# Side-chain changes in an antibody Fv against a VOC domain-containing protein

The target is a VOC domain-containing protein from Actinomycetota.

Target sequence: MPHGDITHLDIPVNDFGKATAFYRDLFGWDIQEYPGFEGYPMWQAPNKVSGGGLADRATSPTKHPVAFVEVDSIDDVLAKATAAGGQIVSEKMPIDATSWLATFQDPDGNVIGLYEGRTDTSEQG

Starting Fv, with heavy (HC) and light (LC) chains each numbered sequentially: VH: QVQLQESGPGLVKPSETLSLTCTVSGFNITNYGLHWVRQAPGKGLEWLGVIGGYGNTVYNTPFTSRLTISVDTSKNQFSLKLSSVTAADTAVYYCARSSDSAISHWGQGTLVTVSS VL: EIVLTQSPDFQSVTPKEKVTITCRASQSVGTSLHWYQQKPDQSPKLLIKHASTLESGIPSRFSGSGSGTDFTLTINSLEAEDAATYYCQQLYTSLSTFGQGTKLEIK

Backbone model:
């Protein structure tokens, strides 16, 4: 059964440094590069719950922010989405050894991200 | 139609860097996991690593210090570099693409011999 | 690392027999276990994905079963063209591994 929570928002940007300064100044986001994720700045909102990443606009599947929904199985959700009139944009592919992403277009053409992870690590703010 | 084809030198000297390119067609390279797998003569398949559409990689543990996989979207290519090679690195090297969470499409393979 | 151990390493088989190959994982991989066939001088070919789903174009005499740590590839009524080496593979983690292989030869 899909988890269904929106847990991540990717923002496609042209310049990581400029985008980082922009969002820090505007919203007070904590934006860091973490070990194992170099080149993918991650942002966290002041509440320590909302978060996401800054993605390279040149390789992003869209020019707009992409919400990622956490799911129990990307395979299962992609099968259901395509049966219901959606289309796969990016097949399931690795983020790291225990987490994956995919993207699809819903029937209206919106690009939606999916995240599946098997991490048992949590960090407290 | 989906195609993958390996290219590169068939002979590499010990201690040098093995460099291979996989040229793809029939799909958008950034939308799939892209793998390198090798097979020493008379031996089984050995998975080397995978690269995702954002350039993130996962490498098999023995290769983490020597292996680099990279992608060039403008050329529809991804590549393998394996540094400090020895005779033990002699193998047929395959590039491949995963789909539906399995490695469904394979190149034809290219033999690389490490010899003086 | 998840280790996959196949059994047997080698089997000499007669056409029309039922052949069973096993793959055991060192830890649970759910159903993220795939089977490949490799004939001499050829690239591997995907046979079974997700433990039991037959890949398009693969003959129905091939089947797969299992979940967790114990998996089986079955060839019902072996044909001469099935002489090959068979590999299991897990993609439960992105750090994938292959079994050591099972070679089938025709008597």
């Amino acid at each position: 059964m899909p988890h269904g929570d929106i847990t991540h928002l990717d923002i496609p940007v042209n310049d990581f440094g400029k985008a980082t300064a922009f969002y820090r100044d505007l919203f007070g986001w904590d934006i860091q590069e973490y070990p194992g994720f170099e080149g993918y700045p991650m942002w966290q909102a002041p509440n320590k719950v909302s978060g996401g990443g800054l993605a390279d606009r040149a390789t992003s599947p869209t020019k707009h922010p992409v919400a990622f929904v956490e799911v129990d199985s990307i395979d299962d959700v992609l099968a259901k989405a395509t049966a219901a009139g959606g289309q796969i944009v990016s097949e399931k592919m690795p983020i790291d050894a225990t987490s994956w992403l995919a993207t699809f277009q819903d029937p209206d053409g919106n690009v939606i991200g999916l995240y599946e992870g098997r991490t048992d690590t949590s960090e407290q703010g | 139609q989906v195609q993958l084809q390996e290219s590169g030198p068939g002979l590499v000297k010990p201690s040098e860097t093995l460099s291979l390119t996989c040229t793809v067609s029939g799909f958008n390279i950034t939308n799939y996991g892209l793998h390198w797998v090798r097979q020493a003569p008379g031996k089984g398949l050995e998975w080397l690593g995978v690269i995702g559409g954002y350039g993130n990689t996962v490498y098999n543990t023995p290769f983490t210090s020597r292996l680099t996989i990279s992608v060039d979207t403008s050329k529809n290519q991804f590549s393998l570099k394996l540094s400090s090679v020895t005779a033990a690195d002699t193998a047929v090297y395959y590039c491949a693409r995963s789909s539906d969470s399995a490695i469904s499409h394979w190149g034809q393979g290219t033999l690389v011999t490490v010899s003086s | 690392e998840i280790v996959l151990t196949q059994s047997p390493d080698f089997q000499s088989v007669t056409p029309k027999e039922k052949v069973t190959i096993t793959c055991r994982a060192s830890q649970s991989v759910g159903t993220s276990l795939h089977w490949y066939q490799q004939k001499p001088d050829q690239s591997p070919k995907l046979l079974i994905k997700h433990a039991s789903t037959l890949e398009s174009g693969i003959p129905s005499r091939f089947s797969g079963s299992g979940s967790g740590t114990d998996f089986t590839l079955t060839i019902n009524s072996l044909e001469a063209e099935d002489a090959a080496t068979y590999y299991c593979q897990q993609l439960y983690t992105s750090l994938s591994t292959f079994g050591q292989g099972t070679k089938l030869e025709i008597k």

Nothing here has been measured: all structures and effects on binding are a model's predictions.

## The HC loops CDR-H2 and CDR-H3

Round 1 makes the change HC G53->F, which is predicted to far outperform the starting design. The glycine, in CDR-H2, only grazes target M93. Phenylalanine packs against target F68, M93, L101, A102 and T103, and its backbone hydrogen-bonds to that of target P94. The ring probably fills a largely hydrophobic pocket that glycine leaves empty.

Nearby, HC T30 and Y54 gain contacts, while HC N56 and V58 each lose one. This variant becomes the parent, the design on which further changes are made.

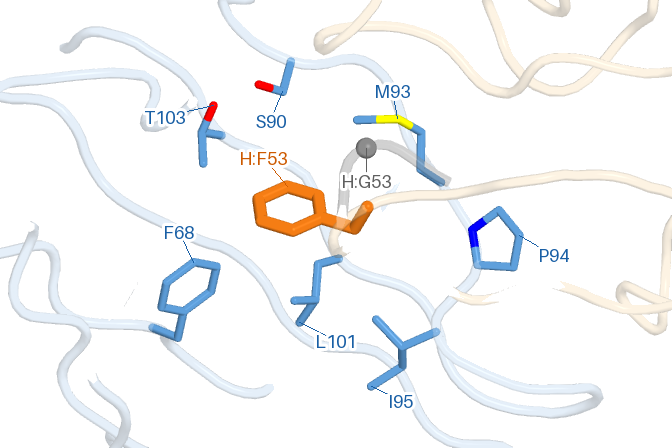
HC G53->F, with the old binder laid onto the new pose, the old residue gray, the new one orange, and target residues including F68, M93 and L101 blue. Each close-up shows one of several predicted models, with close polar atoms joined by dashes; the discussion ignores those that don't recur across predictions.

When HC D100->N is introduced in round 2, the modelled complex is about as tight as before, so the parent stays. Asparagine removes a negative charge from CDR-H3 close to target D75 and keeps the backbone hydrogen bond to target E91. However, HC S99 loses its own bond to target E91, which may offset any relief from repulsion.

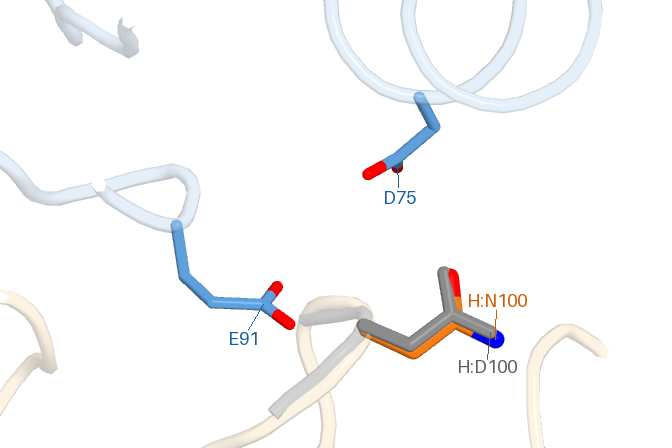
HC D100->N beside target D75 and E91.

In round 3, the HC G52->W variant shows far poorer predicted binding and is dropped. This CDR-H2 glycine lightly touches target M93 and P94. The tryptophan variant cannot be placed reliably on the target, so its contacts are unknown, but the site may lack room for a side chain.

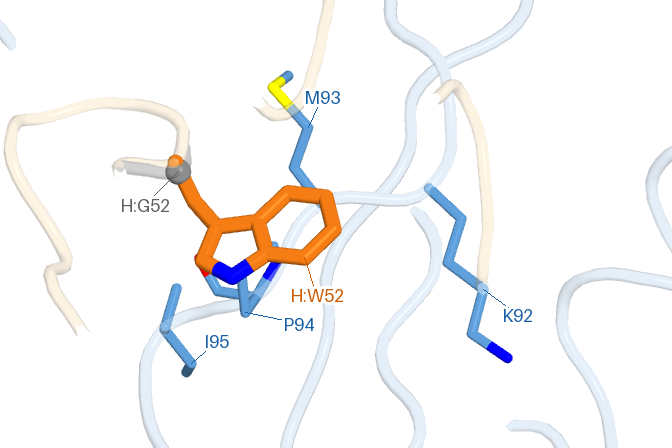
HC G52->W laid onto the parent's pose, with target K92, M93, P94 and I95.

Round 4 brings HC S104->D, which underperforms the parent in the prediction and is set aside. Neither residue at this CDR-H3 position makes a lasting contact with the target, so the contacts do not explain the loss.

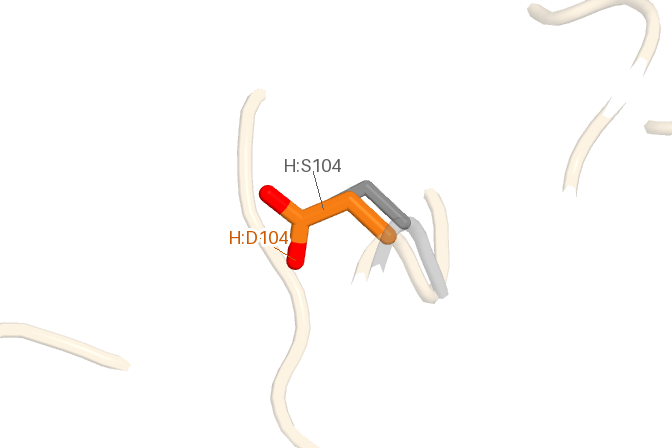
HC S104->D, with no target residue near enough to draw.

## CDR-H2 positions 53 and 56

When HC F53->L is introduced in round 5, the complex is predicted to be much weaker. Of the ring's packing partners, leucine retains only target M93, and the backbone bond to target P94 disappears. Next door, HC Y54 loses its contacts with target F37, Y40 and I95. Being hydrophobic is apparently not enough here, as the smaller, branched side chain does not span the pocket. Phenylalanine stays.

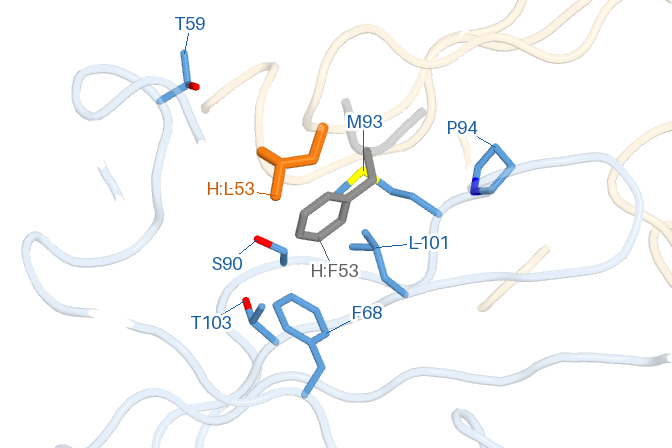
HC F53->L among target F68, M93, P94, L101 and T103.

The HC N56->L variant of round 6 shows better predicted binding. Asparagine hydrogen-bonds to the backbone of target G36 and I95 and rests against target F37 and I95. Leucine gives up the bonds, keeps the packing and adds target Y40. This aromatic and aliphatic patch seems to suit a compact nonpolar side chain, which costs less to take out of water than an amide.

The neighbors adjust too: HC F53 gains target P61 and S90, while HC Y54 gains target A55 but loses its packing with target F37 and I95 and its hydrogen bond to target Y40. The new parent carries HC F53 and L56.

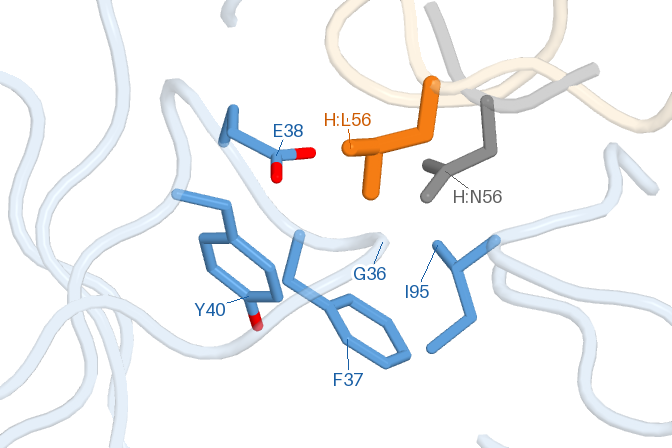
HC N56->L with target G36, F37, Y40 and I95.

## CDR-H3 and CDR-L1

Round 7 tries HC D100->S, which roughly matches the parent in predicted binding and is not kept. Serine preserves the backbone bond to target E91 and removes the charge near target D75. Two neutral replacements now behave like aspartate, suggesting that this repulsion costs little.

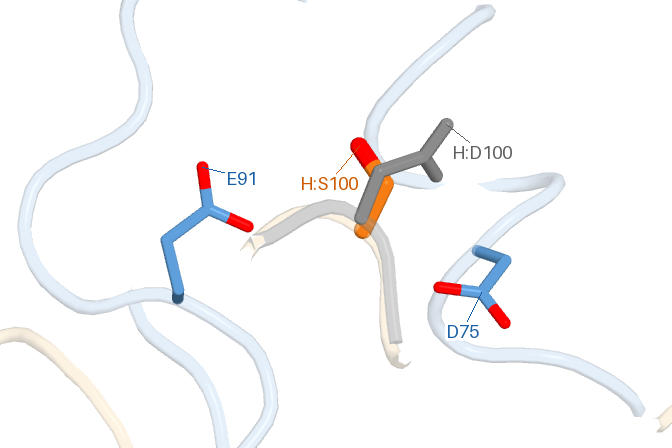
HC D100->S beside target D75 and E91.

When LC S28->L is introduced in round 8, computed binding is essentially no different, and serine remains. Neither side chain at this CDR-L1 position engages the target steadily, so the added hydrophobic surface presumably has nothing to settle against.

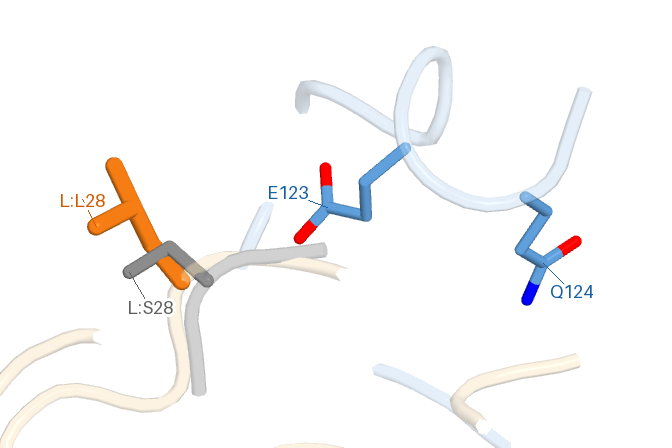
LC S28->L with target E123 and Q124.

## CDR-H2 and CDR-L3

In round 9, the HC Y54->K variant shows much poorer predicted binding and is discarded. The parent's tyrosine hydrogen-bonds to target D10 and packs against target D10, Y40, A55, S60 and L101. Lysine merely brushes target A55, D56 and S60. HC T30 and F53 also lose contacts, although LC S94 gains a hydrogen bond to target W100. A positive charge might look attractive near two aspartates, but a flexible chain appears unable to replace the ring's broad packing surface.

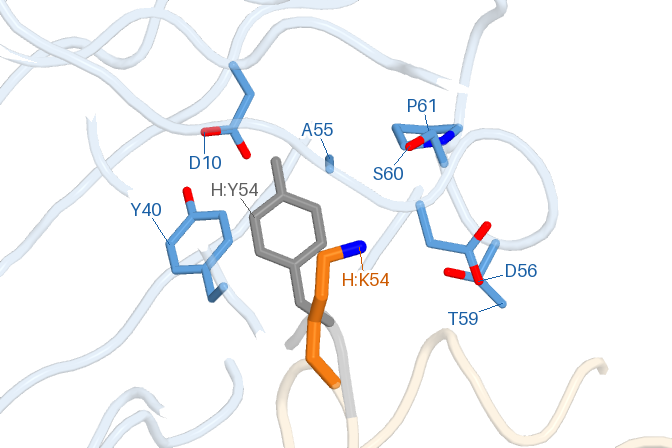
HC Y54->K with target D10, Y40, A55, D56 and S60.

Round 10 makes LC L95->V, which is predicted to perform on a par with the parent and is not adopted. Both residues at this CDR-L3 position just skim target A97, so shortening the side chain probably sacrifices little. Elsewhere, HC V58 leaves target A97 and replaces HC V50 against target P94.

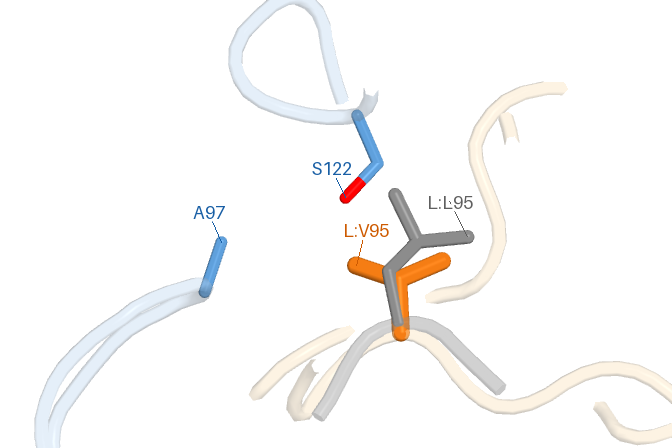
LC L95->V with target A97 and S122.

When HC F53->W is introduced in round 11, the modelled complex is far weaker, so phenylalanine is retained. Tryptophan keeps the backbone bond and most of the packing, trading target P61 and A102 for I95. Around it, HC Y54 loses target S60 and L101, and HC N31 no longer packs against target V89. The larger ring may fit only by displacing its neighbors. Together with glycine and leucine, it points to a pocket of about phenylalanine's size.

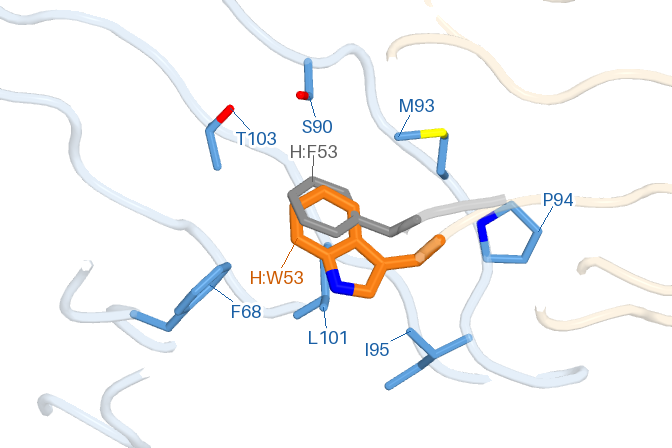
HC F53->W among target F68, S90, M93, I95 and L101.

The LC Y92->R variant of round 12 shows virtually unchanged predicted binding, and the parent stands. This CDR-L3 tyrosine lies against target R118 and hydrogen-bonds to it through its own backbone. Arginine loses both interactions and only grazes target W100, which suggests that those contacts contribute little.

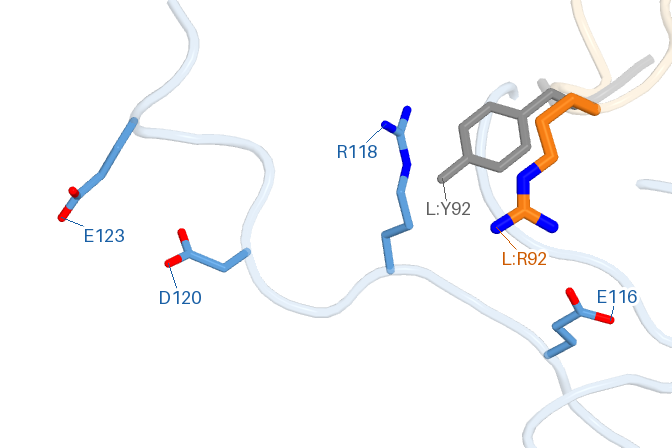
LC Y92->R with target E116, R118, D120 and E123.

Round 13 introduces HC L56->Y, which is predicted to fall far short of the parent and is dropped. Tyrosine meets the same target residues as leucine, F37, Y40 and I95, so the contacts alone do not account for the result. Its rigid ring may fit the patch less well, or its hydroxyl may be buried without a partner.

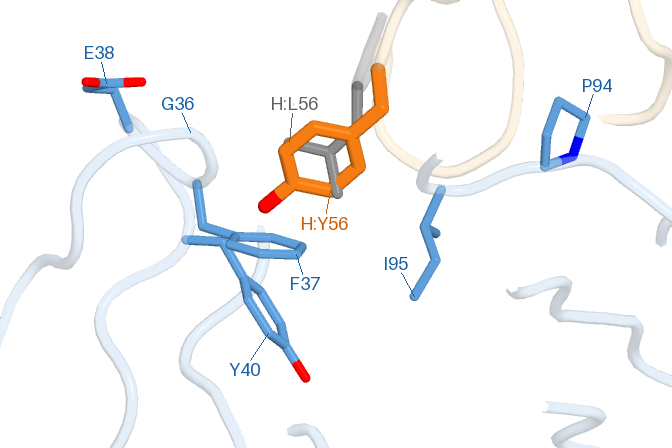
HC L56->Y with target F37, Y40, P94 and I95.

When HC G52->V is introduced in round 14, the complex is expected to be much weaker, and glycine stays. Glycine sits just within reach of target M93 and P94, while the valine variant yields no dependable placement. Since a modest side chain fares as poorly as tryptophan, the loop may need either glycine's close approach or the backbone angles it allows.

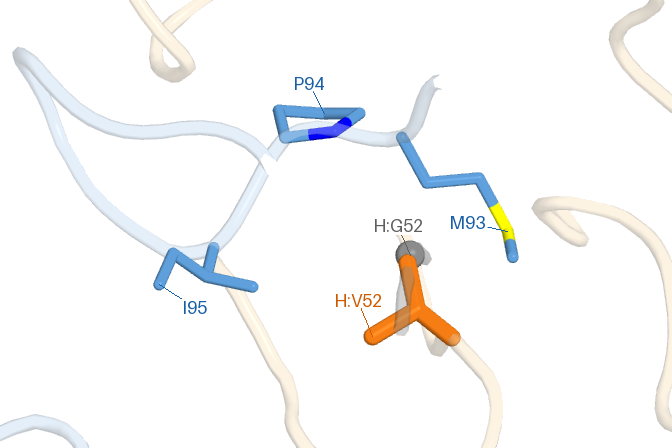
HC G52->V laid onto the parent's pose, with target M93, P94 and I95.

In round 15, the LC Y92->I variant shows about the same predicted binding and is not carried forward. Isoleucine still rests against target R118 but lacks the backbone bond, and LC S94 swaps packing with target W100 for a hydrogen bond to it. Aromatic, charged and aliphatic residues all fare alike at LC 92, so the position appears tolerant.

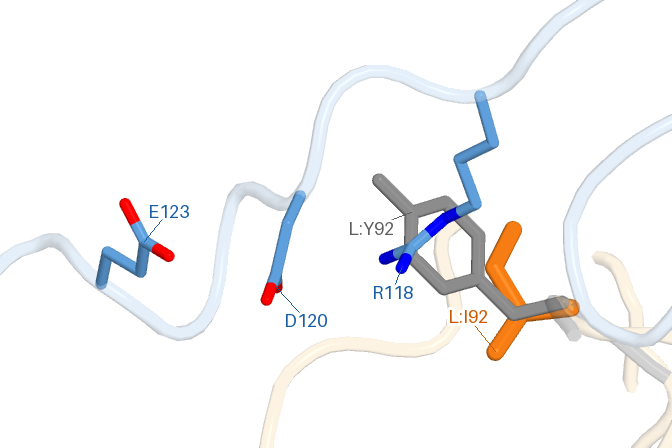
LC Y92->I with target R118, D120 and E123.

## The interface as a whole

The best design comes from round 6 and carries HC G53->F and HC N56->L. Its interface is modelled with confidence, and it is predicted to bind far better than the starting Fv.

Final sequences: VH: QVQLQESGPGLVKPSETLSLTCTVSGFNITNYGLHWVRQAPGKGLEWLGVIGFYGLTVYNTPFTSRLTISVDTSKNQFSLKLSSVTAADTAVYYCARSSDSAISHWGQGTLVTVSS VL: EIVLTQSPDFQSVTPKEKVTITCRASQSVGTSLHWYQQKPDQSPKLLIKHASTLESGIPSRFSGSGSGTDFTLTINSLEAEDAATYYCQQLYTSLSTFGQGTKLEIK

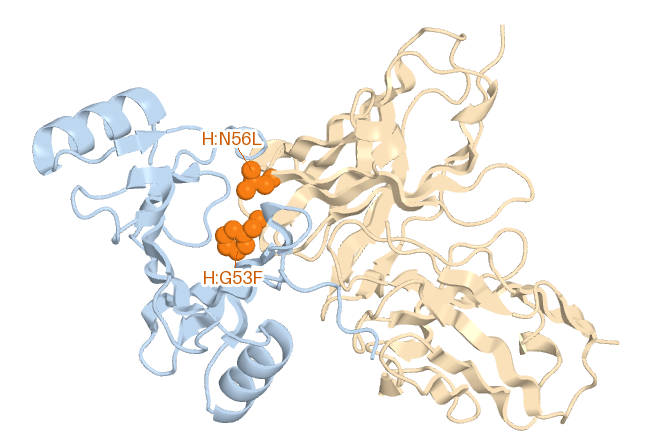
The final complex, with the target pale blue, the Fv pale orange, and HC F53 and L56 as orange spheres.

The predictions favor an interface centered on CDR-H2: glycine at HC 52, phenylalanine at HC 53 in the pocket around target F68, M93 and L101, tyrosine at HC 54 for broad packing and a bond to target D10, and leucine at HC 56 against target F37, Y40 and I95. HC N31 and LC S94 add hydrogen bonds to the target backbone, though neither is varied here.

The predictions argue against adding a side chain at HC 52, going smaller or larger at HC 53, and placing lysine at HC 54, tyrosine at HC 56 or aspartate at HC 104. The changes tried at HC 100 and at LC 28, 92 and 95 leave predicted binding about where it is. Above all, the models favor hydrophobic side chains in CDR-H2 that match the size and shape of their sites.